# Reshaping an antibody interface against a glyoxalase-family enzyme

The target is a bacterial enzyme of the catechol 2,3-dioxygenase-like lactoylglutathione lyase family, and the binder is an antibody Fv.

Target sequence: MAAIRYIVNDVGEAVSFYTTHLGFALEQQFGPAMAILTREDLTLWVAGPLASAYRAMPDGRQPAPGGWNRIVLEVRSDLAALVSALREKEVRFRNDIVEGPGGRQILCEDPSGNAIELFEAKQA

Starting antibody: VH: QVQLVQSGAEVKKPGASVKVSCKASGYTFTFGHMHWVRQAPGQGLEWMGYISPLWGVTKYAQNFQDRVTMTRDTSISTAYMELSRLRSDDTAVYYCARPKEDLNPQDLDYWGQGTTVTVSS VL: DIVMSQSPSSLSASVGDRVTITCKSSQSYLPFYPISIRVAWYQQKPGKSPKLLIYWNSNLYSGVPDRFSGSGSGTDFTLTISSLQPEDFATYYCQQRQSRVTFGQGTKLEIK

Predicted starting complex, target first:
Amino acid sequence: MAAIRYIVNDVGEAVSFYTTHLGFALEQQFGPAMAILTREDLTLWVAGPLASAYRAMPDGRQPAPGGWNRIVLEVRSDLAALVSALREKEVRFRNDIVEGPGGRQILCEDPSGNAIELFEAKQA
Amino acid sequence: QVQLVQSGAEVKKPGASVKVSCKASGYTFTFGHMHWVRQAPGQGLEWMGYISPLWGVTKYAQNFQDRVTMTRDTSISTAYMELSRLRSDDTAVYYCARPKEDLNPQDLDYWGQGTTVTVSS
Amino acid sequence: DIVMSQSPSSLSASVGDRVTITCKSSQSYLPFYPISIRVAWYQQKPGKSPKLLIYWNSNLYSGVPDRFSGSGSGTDFTLTISSLQPEDFATYYCQQRQSRVTFGQGTKLEIK
Repeated sequence: MAAIRYIVNDVGEAVSFYTTHLGFALEQQFGPAMAILTREDLTLWVAGPLASAYRAMPDGRQPAPGGWNRIVLEVRSDLAALVSALREKEVRFRNDIVEGPGGRQILCEDPSGNAIELFEAKQA
Repeated sequence: QVQLVQSGAEVKKPGASVKVSCKASGYTFTFGHMHWVRQAPGQGLEWMGYISPLWGVTKYAQNFQDRVTMTRDTSISTAYMELSRLRSDDTAVYYCARPKEDLNPQDLDYWGQGTTVTVSS
Repeated sequence: DIVMSQSPSSLSASVGDRVTITCKSSQSYLPFYPISIRVAWYQQKPGKSPKLLIYWNSNLYSGVPDRFSGSGSGTDFTLTISSLQPEDFATYYCQQRQSRVTFGQGTKLEIK
């Protein structure tokens, strides 16, 4: 089994966001330090400032949320309607819908600024 | 205001299937989870599972995993629970339930009126 | 799966009594951090849907009388009714949700 880890600023806030807006379920929470979230076959670990995964590297680099690596959630119908609904709930987006040969996609953010891609595959 | 209105009572024979509907109003149907909980006569509450209406993502209680299917139709804000291969001990009141949008999605503060399903030979 | 064990399974009390119902979770996960289990409490009257009373261990849900209170941490949780009223005749359920929801088996409260 493999998991994805996101660094977050607040575990409770992250849990609320992923379970409310993105269809995740809370599997376990370890106080304010981390939580394990699942969605179908995806396992996501959110780690806050008290987790060991947040500790600085030996060279001084600090793990932080953000960046461009992301989880990708497949949208099976009407990406534009989904995006509109999420914008109404004040979910932050990095861009507008981008068209490409494989389909449409857009990046939203969790409350800590981590990227989540919403992807609608082109109908074959 | 938030309302969950369920389909009417059903009488079924063992081996049949039942599909209960739950129509939602007064909130954004597509956010959060819709849960299904049943209660046999004189017994406690038994969680069956949930669906995320926006995504169609489901999680089922282990003892229902192979008999339950939860679906939804977002165009009419309606969730469905189908239970197959019915047995007499599936006789129960079936509830849909969900959290208020602004609250933690784990707390079930809105409940449907319940649908009585009777399984008898 | 987390089992929630309620006690007592039933009780009788008089109007004005202080009543305490307890709920214990079966699972103790001991990693590097304490387990944080969040519990809700529900009231159900005969023939009616359950009503949320308490969420996140101790928060009183809107419109619920302040004679109801919740407390607890770790694996042990309580619901307290400080001064029992005639309308408090009901069955009470605790509930936890760490992915799959589980309910306690219920506590039937009868008013003398």

The site on the target spans two helices, around Thr20 and Leu82, and neighboring strands that include Ala25 to Phe30. At the start, the heavy chain covers the helical side while the light chain reaches target Leu26, Glu27 and Phe30. Numbering is sequential along each chain. All structures and outcomes here are predictions, and none has been tested by experiment. Each trial is compared with the parent, the best design so far.

## 1. Heavy-chain Trp55→Tyr / light-chain Arg38→Tyr

This pair is disfavored by the calculation. In the parent, Trp55 of CDR-H2 lies among target Leu22, Arg39, Leu73, Leu82 and Leu118 and hydrogen-bonds to the His21 backbone. Arg38 of CDR-L1 has no consistent partner. The variant cannot be placed reliably on the target. Losing the large indole ring is a plausible cause, although this trial cannot separate the mutations.

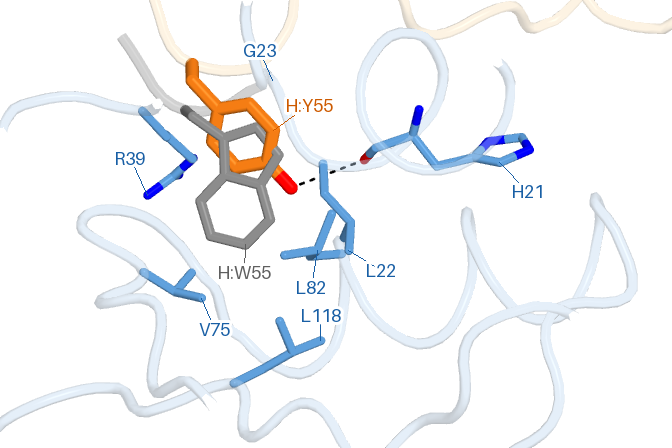
Heavy-chain Trp55→Tyr near target His21, Leu22 and Leu82, with the old side chain gray, the new one orange and target residues blue. In every panel, a dashed line is a polar contact in that particular model; a bond that most other predictions lack is treated as absent in the text.

## 2. Light-chain Ser36→Ile / Gln98→Arg

The calculation strongly favors these mutations, and both are carried forward. Ser36 in CDR-L1 only grazes the target, whereas Ile36 rests against target Gln29 and forms a backbone-to-backbone hydrogen bond with it. In CDR-L3, Arg98 replaces a loosely engaged glutamine and lies against target Glu27.

Nearby, light-chain Pro34 bonds to the target Gly31 backbone and light-chain Ile35 meets target Gln28 and Phe30, although heavy-chain Lys59 loses its salt bridge to target Glu27. A closer fit along the strand probably explains the gain, but neither mutation can be credited alone.

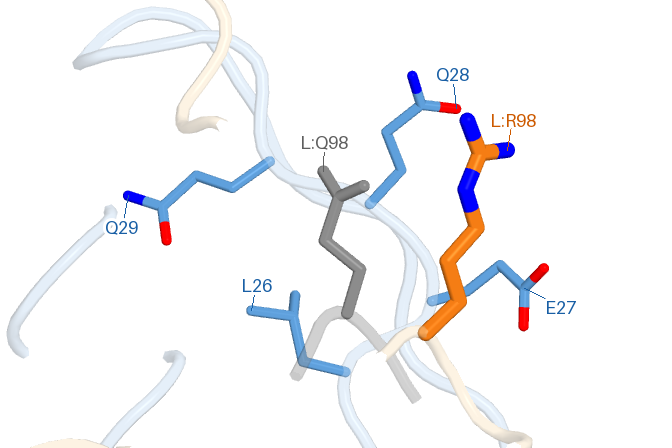
Light-chain Gln98→Arg beside target Leu26 to Gln29.

## 3. Light-chain Leu30→Asn

This CDR-L1 mutation is strongly disfavored. Leu30 has no stable target contact, and asparagine merely brushes target Phe30. Elsewhere, light-chain Arg98 gains contact with target Gln28, but light-chain Ile36 loses its packing against target Gln29 and light-chain Arg38 releases target Leu26. The effect may be indirect, through the loop's shape in this parent.

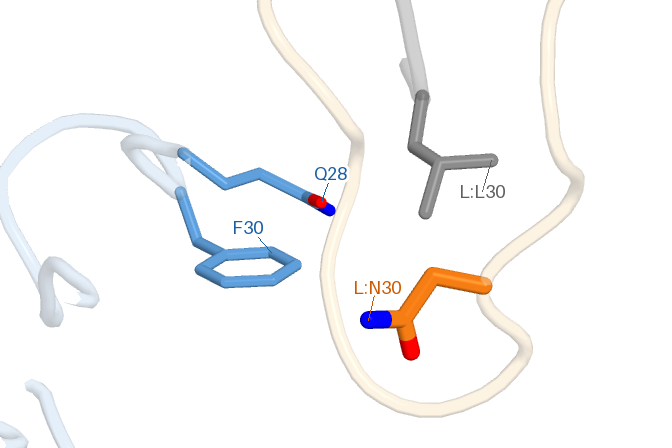
Light-chain Leu30→Asn near target Gln28 and Phe30, with the parent overlaid on the new pose.

## 4. Heavy-chain Thr28→Asp / His33→Phe / Val57→Ile

The calculation is essentially indifferent, so the parent stays. In CDR-H1, Asp28 turns a faint contact with target Lys89 into a salt bridge, and Phe33 settles against target Gly23, Phe24 and Ala25, which histidine only skims. Ile57 in CDR-H2 keeps valine's contacts with target Arg39 and Glu40. These contacts do not explain the absence of a gain.

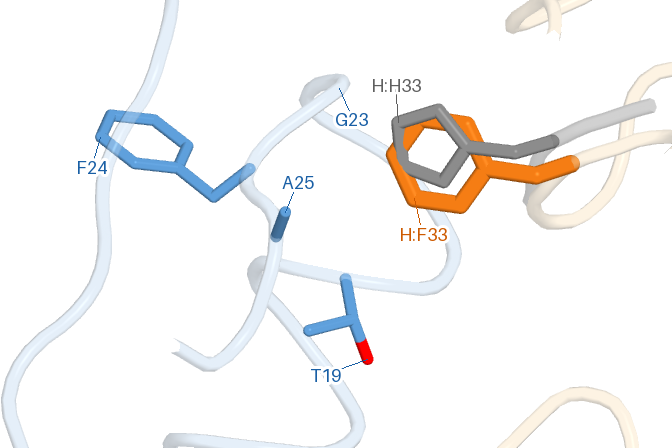
Heavy-chain His33→Phe with target Thr19, Gly23, Phe24 and Ala25.

## 5. Heavy-chain Trp55→Lys / light-chain Tyr33→Trp

Together these are strongly disfavored. The parent has Trp55 in its leucine-lined pocket and Tyr33 of CDR-L1 against target Phe30, while the variant finds no dependable placement. Burying a charged lysine among leucines is probably costly, though the bulkier light-chain ring may contribute.

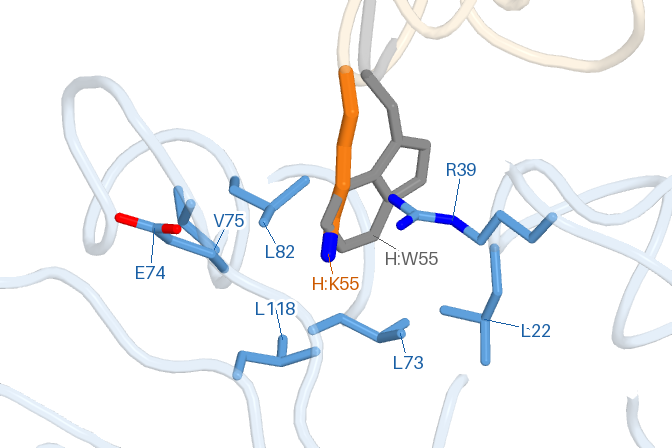
Heavy-chain Trp55→Lys, overlaid on the parent's pose, among target Leu22, Leu73, Leu82 and Leu118.

## 6. Heavy-chain Phe31→Thr / Pro105→Thr / light-chain Ile36→Met

The calculation disfavors this combination. Phe31 in CDR-H1 spans target Thr20, His21 and Lys89, but the smaller threonine reaches only Thr20. Position 105 in CDR-H3 loses a marginal contact with target Thr19. Light-chain Met36 just grazes target Gln28, giving up isoleucine's packing and backbone bond with Gln29, and light-chain Arg38 loses its bond to target Leu26. Either chain could be responsible.

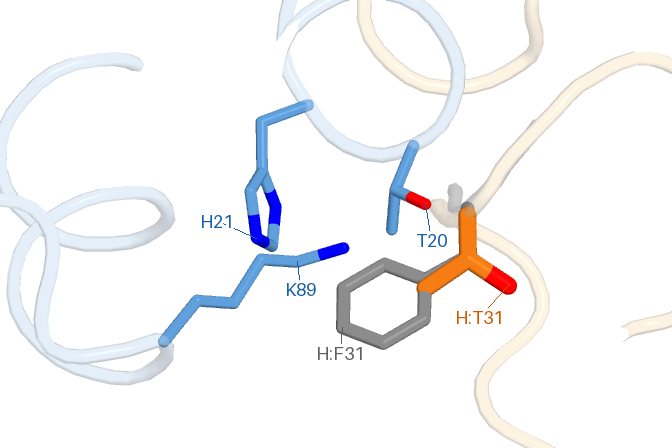
Heavy-chain Phe31→Thr beside target Thr20, His21 and Lys89.

## 7. Heavy-chain Trp55→Tyr

On its own, this mutation is strongly disfavored, and no trustworthy complex emerges. Tyrosine is aromatic too, but it probably cannot both fill the pocket and reach the target His21 backbone as the indole and its NH group do. Even a conservative substitution can be costly at a closely fitted position.

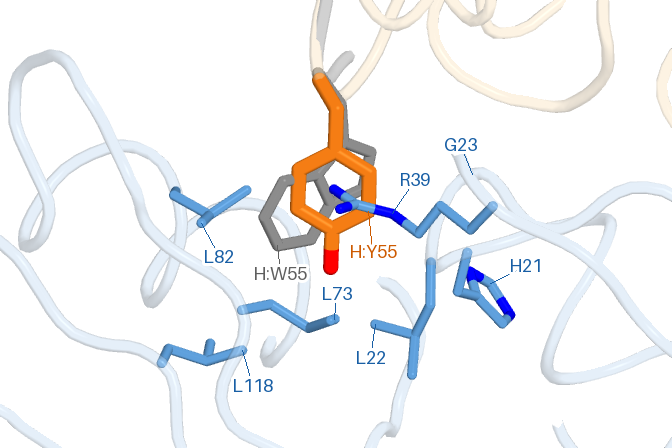
Heavy-chain Trp55→Tyr, overlaid on the parent's pose, with target His21, Leu22, Leu73 and Leu82.

## 8. Heavy-chain Thr28→Asp

This mutation is favored by the calculation and joins the parent. Threonine hardly reaches target Lys89, whereas aspartate forms a salt bridge with it. Light-chain Tyr33 also gains contact with target Ala33. Charge pairing is the likely benefit. The same bridge appears in trial 4, which suggests that the accompanying mutations offset it there.

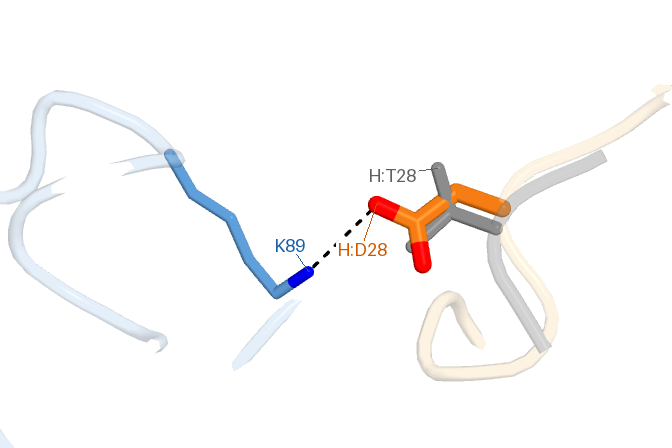
Heavy-chain Thr28→Asp next to target Lys89.

## 9. Light-chain Arg38→Tyr

Tyrosine here is disfavored. In this parent, Arg38 lies against target Leu26 and hydrogen-bonds to its backbone. Tyrosine keeps the packing but bonds to target Gln29 instead, and light-chain Ser99 loses its backbone hydrogen bond to target Glu27. The new bond apparently does not repay those losses.

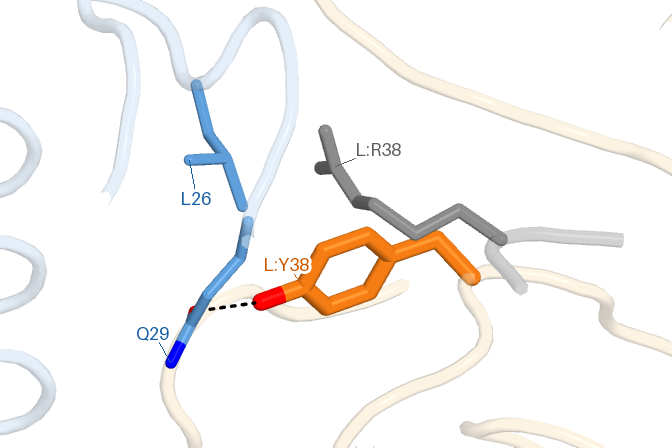
Light-chain Arg38→Tyr with target Leu26 and Gln29.

## 10. Heavy-chain Tyr50→Met / Val57→Glu / light-chain Arg38→Leu

The calculation strongly disfavors this set. In CDR-H2, Met50 preserves the contact with target Ala25. Glu57 keeps valine's packing and bonds to the backbone of target Glu40, but brings its negative charge close to that residue's own.

Light-chain Leu38 lets go of target Leu26, and light-chain Pro34 and Ile36 lose their backbone bonds to target Gly31 and Gln29. Charge repulsion and a loosened CDR-L1 are both plausible causes.

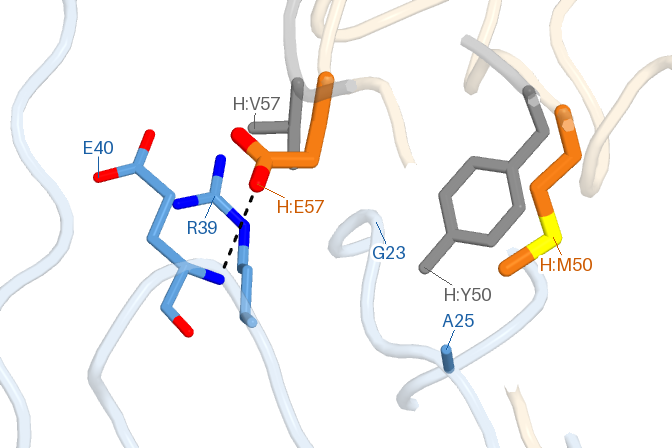
Heavy-chain Tyr50→Met / Val57→Glu near target Ala25, Arg39 and Glu40.

## 11. Heavy-chain Gly32→Ser / Asn104→Ser

The two serines are disfavored. Gly32 in CDR-H1 makes a backbone-to-backbone hydrogen bond with target Thr20 that serine does not keep, perhaps because a side chain shifts the loop. Position 104 in CDR-H3 loses only a glancing contact with target Gly12. Heavy-chain Phe31 gains target Ala85, but heavy-chain Thr30 loses its hydrogen bond to target Lys89.

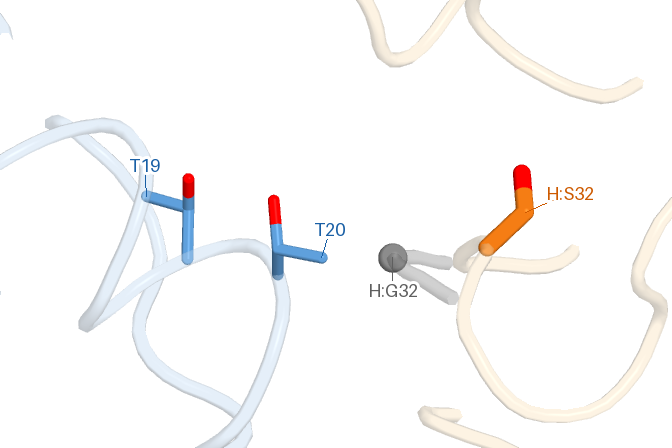
Heavy-chain Gly32→Ser beside target Thr19 and Thr20.

## 12. Heavy-chain Thr30→Leu / Ser52→His / light-chain Leu30→Asn

The calculation favors this trio, which becomes the parent. In CDR-H2, Ser52 scarcely meets target Gly23, while the larger histidine rests on it and hydrogen-bonds to the Thr20 backbone. Heavy-chain Leu30 trades threonine's bond with target Lys89 for a light touch on Ala85. Heavy-chain Phe31 now reaches target Ala85 and Leu86, and heavy-chain Asp28 lies against Lys89.

The backbone bonds of heavy-chain Gly32 and light-chain Pro34 are lost, though His52 may compensate at target Thr20. Light-chain Asn30 makes no lasting contact. It is strongly disfavored alone in trial 3, so it may simply be tolerated here.

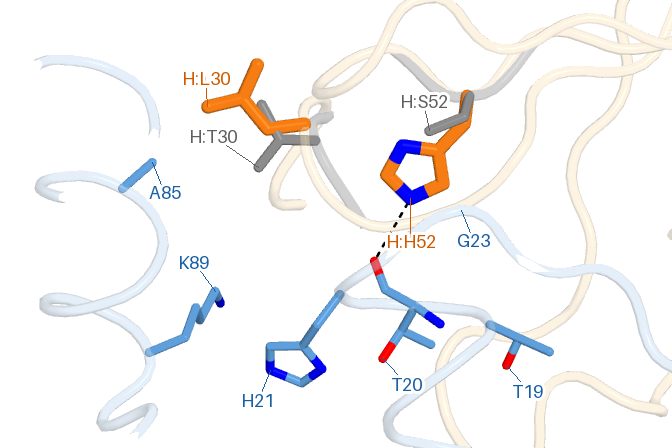
Heavy-chain Thr30→Leu / Ser52→His with target Thr20, Gly23, Ala85 and Lys89.

## 13. Heavy-chain Asn104→His / light-chain Trp56→Gln

This pair is neither favored nor disfavored, and the parent is kept. Where asparagine only brushes target Thr19, His104 lies against target Leu26, and heavy-chain Pro105 gains contact with Thr19. In CDR-L2, Gln56 loses tryptophan's faint contact with target Gln29. The changes may be minor, or they may cancel.

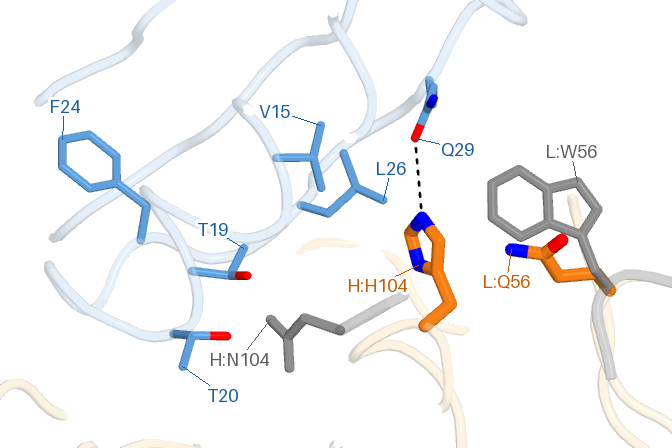
Heavy-chain Asn104→His / light-chain Trp56→Gln near target Thr19, Leu26 and Gln29.

## 14. Light-chain Tyr33→Thr

The calculation disfavors this mutation, so tyrosine stays. Its ring spans target Gln28, Phe30 and Ile36, whereas threonine retains only Phe30. Light-chain Pro34 and Ile36 also lose packing against target Phe30 and Gln28, respectively. The broad ring probably helps seat the loop.

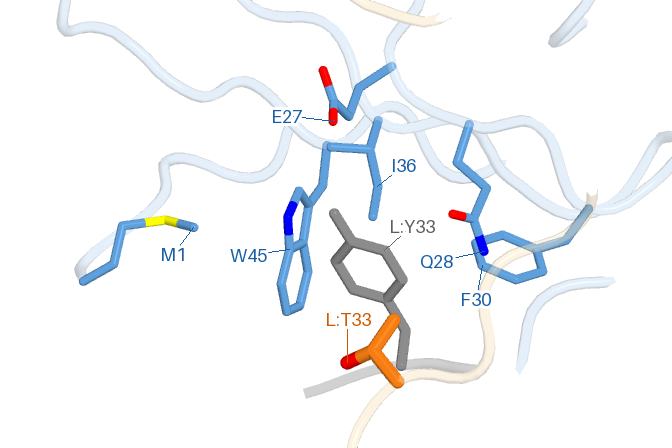
Light-chain Tyr33→Thr with target Gln28, Phe30 and Ile36.

## What this target wants from a binder

The best design is that of trial 12, strongly favored over the start and with a confidently predicted interface. It carries heavy-chain Thr28→Asp / Thr30→Leu / Ser52→His and light-chain Leu30→Asn / Ser36→Ile / Gln98→Arg.

Final antibody: VH: QVQLVQSGAEVKKPGASVKVSCKASGYDFLFGHMHWVRQAPGQGLEWMGYIHPLWGVTKYAQNFQDRVTMTRDTSISTAYMELSRLRSDDTAVYYCARPKEDLNPQDLDYWGQGTTVTVSS VL: DIVMSQSPSSLSASVGDRVTITCKSSQSYNPFYPIIIRVAWYQQKPGKSPKLLIYWNSNLYSGVPDRFSGSGSGTDFTLTISSLQPEDFATYYCQQRRSRVTFGQGTKLEIK

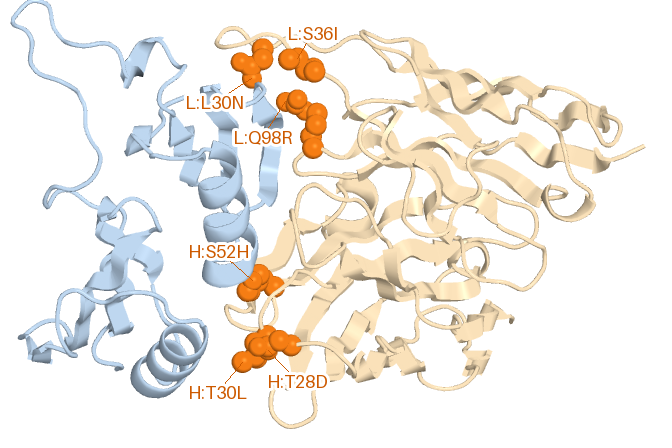
The final complex, with the target pale blue, the antibody pale orange and side chains that differ from the start as orange spheres.

On the heavy chain, the predictions most clearly favor tryptophan at 55, filling the target's leucine-rich pocket, and aspartate at 28, opposite target Lys89. The favored design also places a large hydrophobic Phe31 across the helices and a hydrogen-bonding His52 at the target Thr20 backbone, though neither is tested alone.

On the light chain, they favor a broad aromatic at 33 over target Phe30. Isoleucine at 36 and arginine at 98 are favored as a pair. In the final model, both hydrogen-bond to target Gln28, and the arginine forms a salt bridge with target Glu27, which light-chain Ser99 also engages.

The predictions argue against replacing heavy-chain Trp55 or shrinking light-chain Tyr33. They also discourage replacing light-chain Arg38, although it is not among the final model's main contacts. More tentatively, avoid negative charge beside target Glu40, and avoid giving up hydrogen bonds to the target backbone without compensation.